Fitting a minibinder to ATP synthase subunit delta

A methionine, long, flexible and oily, sits on a helix of our target, ATP synthase subunit delta, with leucines and isoleucines for company. The site extends from there across some strands to another helix bearing a tryptophan.

Here is the target: MALCGLLLLGLLEFYGCNSIMINTKLVQNYTSALFNNALANALEDKIFEQIKIIDQLINDNAQIKEAIFSPIVKNIDKCKIIELIAKNFSVESTVKQLLLILLKHSRMPILSNIVVLYQQLLNKSRNIKMVTITSAKILHSEEKQWLTKHLETDFQQKVAIKFSQNQSIIGGIIIQYDSVVRDYSIDGMLKKIIKTLKTTKI

And here is our starting binder: DSFLSLIRRFARKLDAVLDDDDDDDDDIEAAARKFKKAIKSGSGDEEIREAFAALWRLFFGPDGYPFYFFFFSSS

Computed backbone of the complex, before any changes:
Amino acid sequence: MALCGLLLLGLLEFYGCNSIMINTKLVQNYTSALFNNALANALEDKIFEQIKIIDQLINDNAQIKEAIFSPIVKNIDKCKIIELIAKNFSVESTVKQLLLILLKHSRMPILSNIVVLYQQLLNKSRNIKMVTITSAKILHSEEKQWLTKHLETDFQQKVAIKFSQNQSIIGGIIIQYDSVVRDYSIDGMLKKIIKTLKTTKI
Amino acid sequence: DSFLSLIRRFARKLDAVLDDDDDDDDDIEAAARKFKKAIKSGSGDEEIREAFAALWRLFFGPDGYPFYFFFFSSS
């Protein structure tokens, strides 16, 4: 919790300090930081619902909208409003931290853009095939890139690959995804020959 | 390890398992015996590679072909 929150806060503060204008890259950086944190904690749907309902509340409630966006209202009072909203909706600490940082840098209007982009990331991530590749040798970056591109072409979708090493397979690779095992290893070839001969040695 | 070193290790393990009579029950057994004969005859490196490639294609078919060459990029 503290380490993940510290990383998110550090990324948000960095990008907030470097810009006085809203742009596509700024929205991307805020949204990616939030989404990656949510995904790591398995909270991606919960975080999405929280930012969505808070965005709706601010846009649909004229009194809250005026209080948040008015130049007459002091920032400390705007922070109190955000704290109350966060408590009332029991939001995750990462969502509260995002809102406070946006407020600090006078960037609350980009919250709506963050919600839209977050939804896009959520939809895209659900079409990512999770794959584990076990190899006998340590793979070089070129070999890893080749495997990623080949599997993306084969599956006709993006892949996220976890690479593992296991010298006991002698040579080759084992590709695992969902409940499927594609064994292109020398050990696997030997085991299949043994099984075909009805020899039960391993 | 080099490609040939891996092939020779595989051949030794195969010899320990497949050293029965010549009664070939299916295509996999027949291909494995053919590969074993190529190794025992003292064939050159290229003939050994070709024999292993033939066995690989029999085991994995067209879907396995892209992964065959992946192992040998470092040799």

The binder has 75 residues, so any number above that belongs to the target. Every structure and outcome here is a computer's prediction of the interface, with no experiment behind it. We compare each variant with the parent sequence, the best design up to that point.

We begin with F60N, F70V and F71I. Phe60, in the binder's third helix, touches the target's Tyr184 and Met189. In its fourth helix, Phe70 meets Leu139, Glu143, Trp146 and Leu147, and Phe71 meets Gly172. The combination is predicted to be harmful, and the parent stays. No reliable placement emerges, so we cannot tell which lost ring matters.

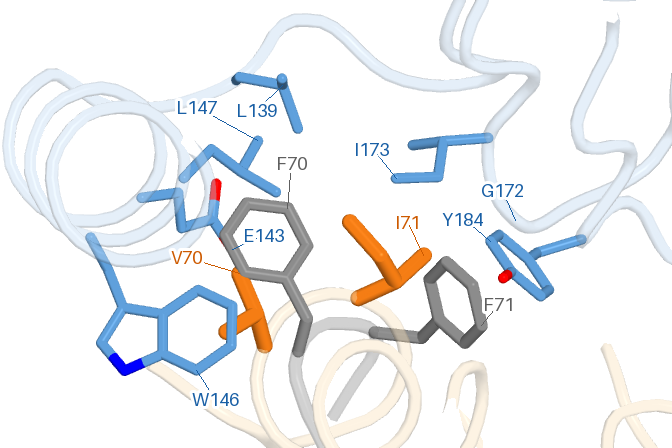
F70V and F71I near the target's Trp146, Leu147 and Gly172, with old side chains gray, new ones orange and target residues blue. Here and below, any dashes link polar atoms that lie close in one sampled model; the description keeps to bonds found in a majority of the models.

Next come L6F and F67M. Leu6, in the first helix, rests on Ile170, while Phe67 lies among Trp146, Leu147, His150, Ile173, Ile175 and Tyr184. This pair is predicted to be very harmful and is dropped. The binder's position becomes uncertain. A flexible methionine may fill that aromatic hollow poorly, though the larger residue at 6 could also be responsible.

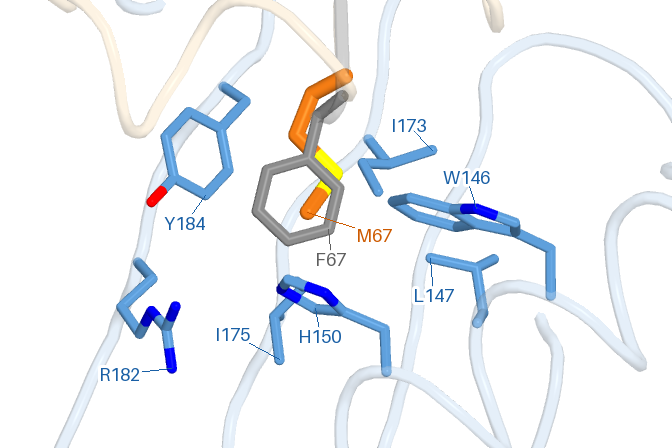
F67M among the target's Trp146, His150, Ile175 and Tyr184.

Now take L6M with F70V, replacing the leucine on Ile170 and the ring beside Trp146 and Leu147. The variant is predicted to be very helpful and becomes the parent sequence. Met6 reaches Gly171 and Ile186 as well as Ile170. Val70 gives up the ring's contacts but hydrogen bonds through its backbone to Lys137, and the binder's Phe69 picks up Leu147. Longer reach at 6 and less bulk at 70 may both improve the seating.

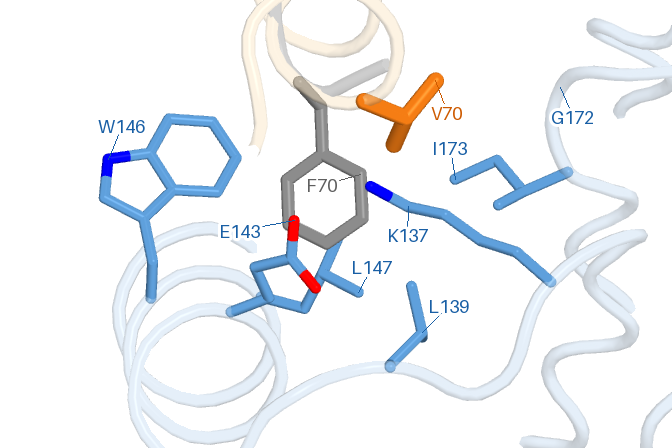
F70V with the target's Lys137, Glu143, Trp146 and Leu147.

F10P and F71Y change a first-helix ring touching Ile186, Met189 and Leu190, and the ring now against Gly171, Gly172 and Ile186. Together they are predicted to be severely harmful, and neither is kept. We get no trustworthy arrangement. Proline is the natural suspect, since it disrupts helices, but the tyrosine is not tested alone.

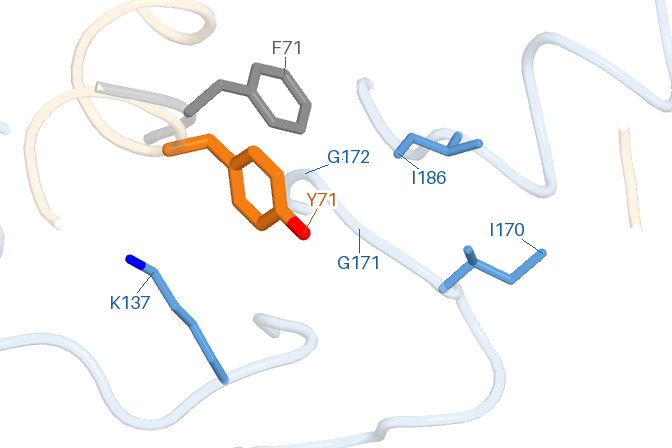
F71Y near the target's Gly171, Gly172 and Ile186.

S75Q alters the binder's last residue, which has no lasting contact with the target. It is predicted to be harmless, with no real gain, so the parent stands. Glutamine finds no steady partner either, as you might expect at a loose end.

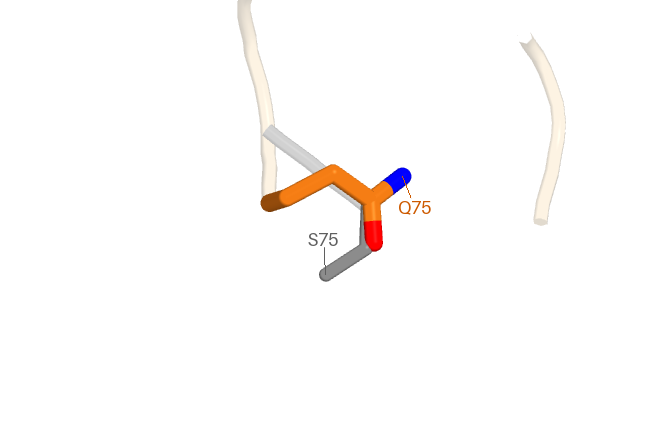
S75Q, with no target residue near enough to draw.

Pair S75Q with S74N, where the old serine just grazes His140. Again the change is predicted to be harmless, and we keep the parent. Asn74 makes no steady contact, Gln75 brushes His140 and Glu143, and the binder's Ser73 loses its hydrogen bond to Lys137. These polar contacts appear to count for little.

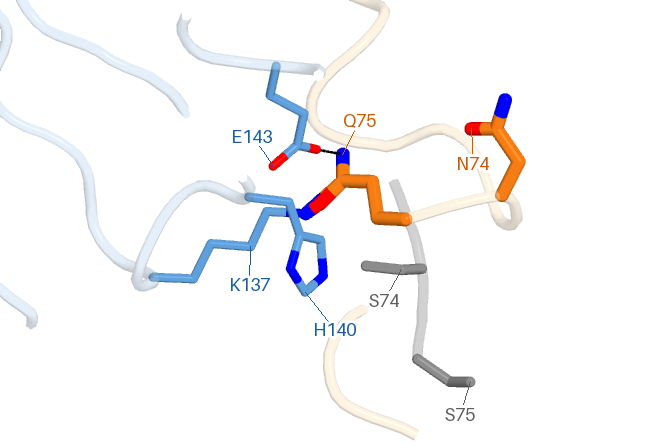
S74N and S75Q near the target's Lys137, His140 and Glu143, with the old binder overlaid on the new pose.

Consider M6Q, F60E and S73K. Met6 covers Ile170, Gly171 and Ile186, Phe60 touches Asp183, Tyr184 and Met189, and Ser73 hydrogen bonds to Lys137 and Glu143. The set is predicted to be highly harmful and is discarded. There is no dependable pose to inspect, but two greasy side chains have turned polar, and Glu60 and Lys73 could each face a like charge.

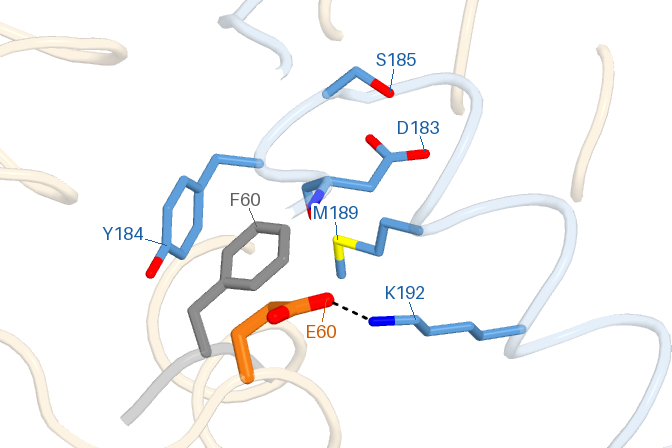
F60E beside the target's Asp183, Tyr184 and Met189.

F59Q is a lone edit to a third-helix ring lying against Met189 and Lys192. It is predicted to be harmful, so we leave it behind. Glutamine touches the same residues, which suggests that the kind of contact matters: an amide is a poorer partner for methionine and for lysine's hydrocarbon stem.

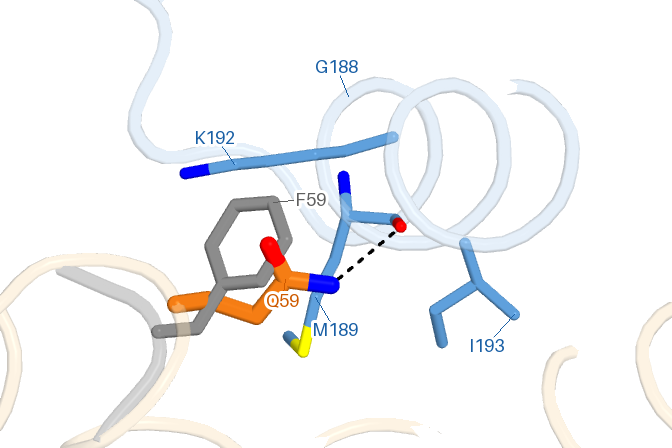
F59Q next to the target's Met189 and Lys192.

With L18M and F52M, we replace a loop leucine on Leu197 and a third-helix ring on Ile186. These are predicted to be strongly harmful, and the parent remains. Met18 only skims Ile193 and Leu197, and Met52 shifts to Met189. Farther off, Met6 loses Ile186, Phe69 loses Leu147, and Val70 its hydrogen bond. Being hydrophobic is apparently not enough; shape may help seat the whole binder.

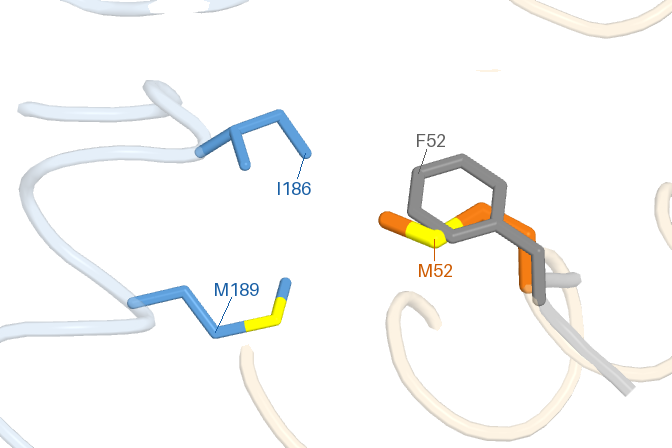
F52M with the target's Ile186 and Met189.

L14F joins L18M in the next variant, changing the leucines that touch Leu190 and Leu197, respectively. This is predicted to be very harmful and is not carried forward. The binder cannot be placed with confidence. A ring at 14 may crowd the target's helix, although L18M is common to both of these setbacks.

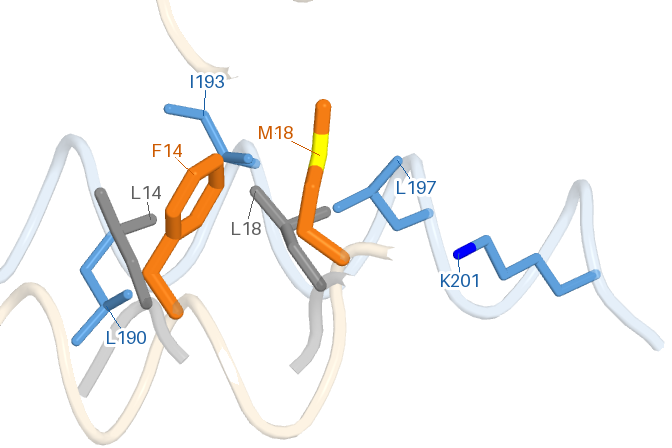
L14F and L18M near the target's Leu190, Ile193 and Leu197.

Turn to F59I, F69D and F71I. Phe59 touches Met189 and Lys192, Phe69 touches Glu143, Trp146 and Leu147, and Phe71 touches Gly171, Gly172 and Ile186. The trio is predicted to be helpful, giving us a new parent sequence. Ile59 keeps the ring's partners and adds Ile193, while Ile71 settles on Gly172 and Ile173. Asp69 has no steady contact, but Val70 moves onto Glu143 and Trp146. Compact branched side chains may fit more closely, though no single edit can take the credit. With F70V and F71I both now in the parent, F60N looks the likeliest cause of our first variant's trouble.

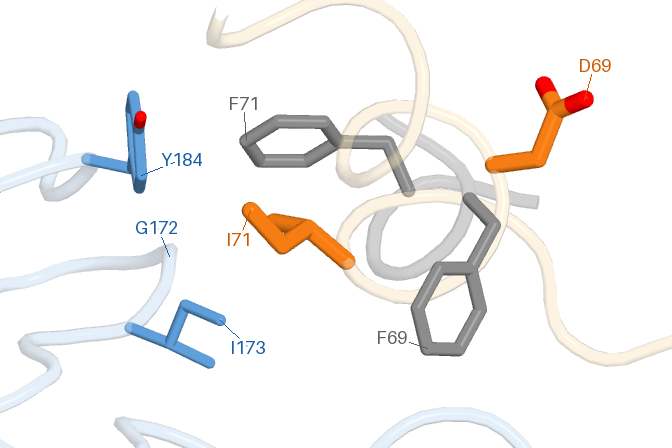
F71I and F69D with the target's Gly172, Ile173 and Tyr184, the old binder superimposed on the new pose.

E29I changes a glutamate in the binder's second helix that leans on Leu197. On its own it is predicted to be helpful, and it enters the parent sequence. Isoleucine holds Leu197 and adds Thr196, probably covering this nonpolar patch without the cost of shielding a charge from water.

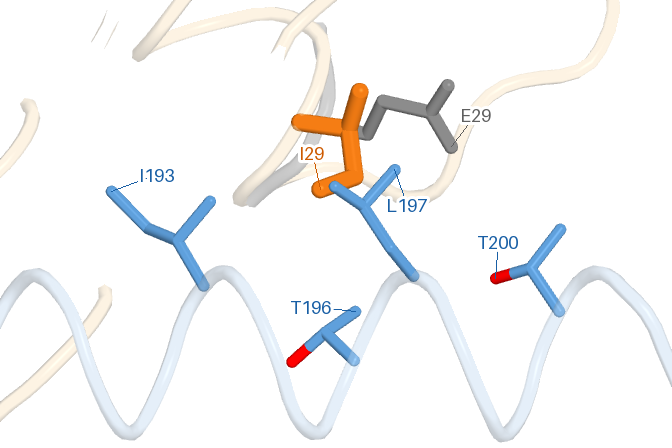
E29I beside the target's Thr196 and Leu197.

Then we have I29Y, L55N and F60R. Ile29 touches Thr196 and Leu197, Leu55 touches Met189, and Phe60 spans Asp183, Tyr184 and Met189. The result is predicted to be very harmful, so the parent holds. Tyr29 loses Thr196, and Asn55 still meets Met189. Arg60 stays on Tyr184 and Met189 and hydrogen bonds to the backbone of Asp183 and Ser185. Those bonds may not repay putting polar groups around the methionine.

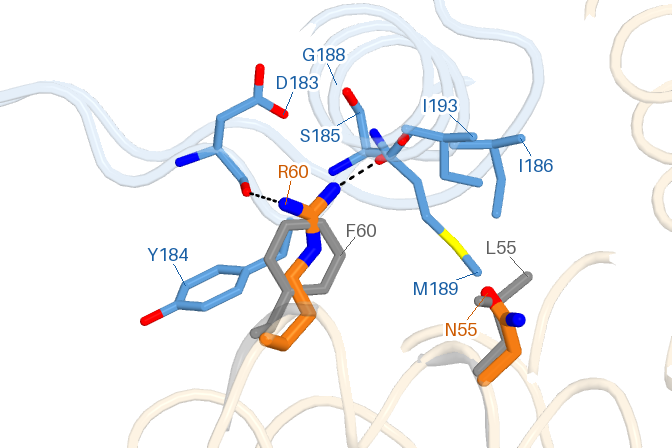
F60R and L55N near the target's Asp183, Tyr184, Ser185 and Met189.

K13R and D24N alter a first-helix lysine lying on Ile170 and Leu190, and a loop aspartate with no steady partner. They are predicted to be harmless but no improvement, and are not adopted. Arg13 keeps Leu190 and trades Ile170 for a salt bridge with Asp187, while Asn24 hydrogen bonds to Thr200. Water probably competes for such pairings, leaving little net gain.

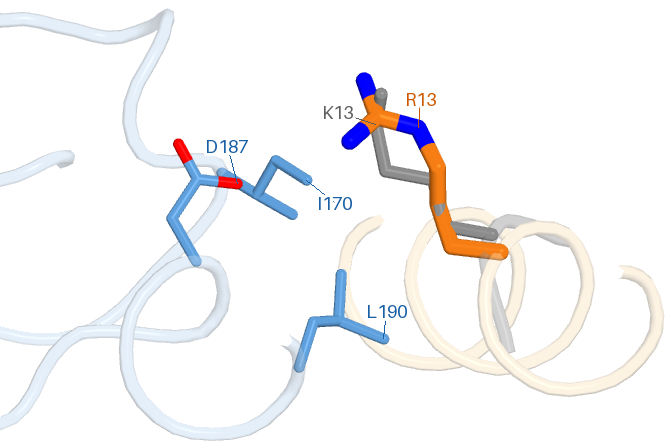
K13R with the target's Ile170, Asp187 and Leu190.

In R9K, F52L and L55Y, the old residues touch Ile170, the Ile186 and Met189 pair, and Met189, respectively. The prediction is that this is very harmful, and we keep the parent. Lys9 retains Ile170, but Leu52 hardly reaches its partners. Tyr55 extends to Ile193, which the binder's Leu14 and Ile59 both lose. Moving bulk from 52 to 55 may upset the fit, despite new contacts elsewhere.

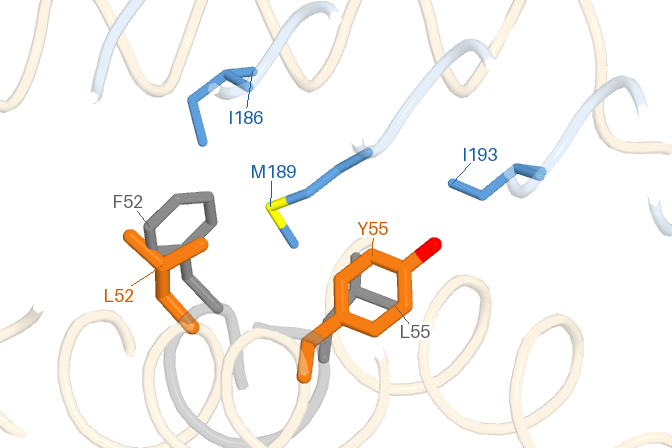
L55Y and F52L beside the target's Ile186, Met189 and Ile193.

I71R replaces the isoleucine resting on Gly172 and Ile173. This edit is predicted to be harmful and is set aside. Arginine leaves both and only brushes Trp146, while the binder's Pro66 and Phe67 lose that tryptophan and Pro66 also loses His150. A long, charged side chain seems to unseat this part of the fourth helix.

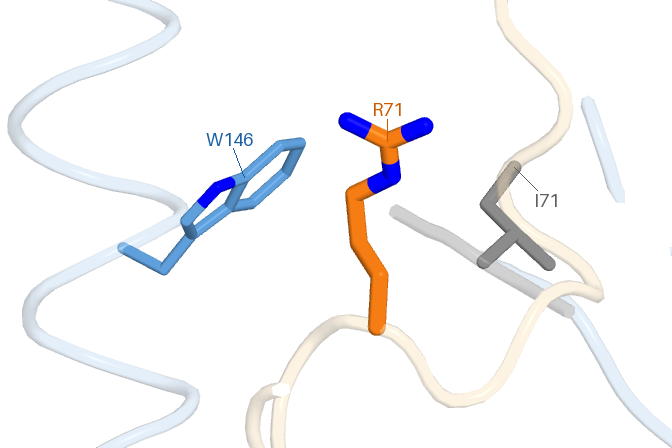
I71R near the target's Trp146, with the old binder laid over the new pose.

Our best design therefore carries L6M, E29I, F59I, F69D, F70V and F71I. It is predicted to be far better than the start, with a confidently modelled interface.

Its sequence is: DSFLSMIRRFARKLDAVLDDDDDDDDDIIAAARKFKKAIKSGSGDEEIREAFAALWRLIFGPDGYPFYDVIFSSS

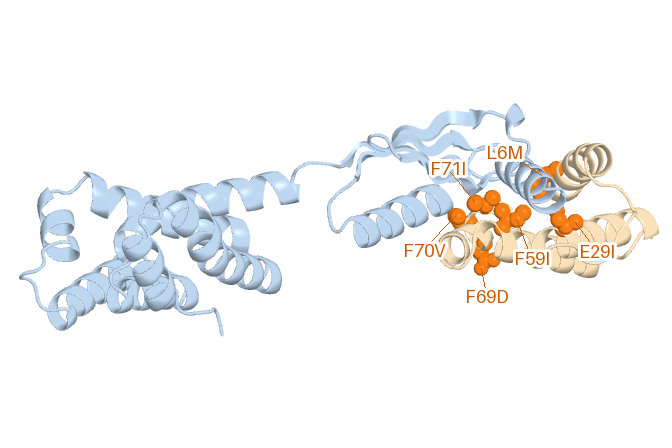
The whole final complex, with the target pale blue, the binder pale orange and side chains that differ from the start as orange spheres.

So what does this target want? The predictions favor a well-fitted hydrophobic cover over Met189 and its neighbors, supplied by the binder's Phe10, Phe52, Leu55, Trp56, Ile59 and Phe60. Along the same target helix, they favor aliphatic side chains: Leu14 on Leu190 and Ile193, Val17 on Ile194, and Leu18 and Ile29 at Leu197. Around Trp146 and the strands, the favored arrangement has a ring at 67 and compact, branched residues at 70 and 71, with a flexible methionine at 6 reaching across Ile170.

The clearest things to avoid, each shown by a single edit, are glutamine at 59, arginine at 71 and glutamate at 29. Grouped edits also caution against proline at 10, methionine at 18, giving up the rings at 52, 60 or 67, and adding bulk at 14 or 55. Extra polar contacts at the rim and changes to the tail bring little predicted benefit; the predictions favor getting the nonpolar shapes to match.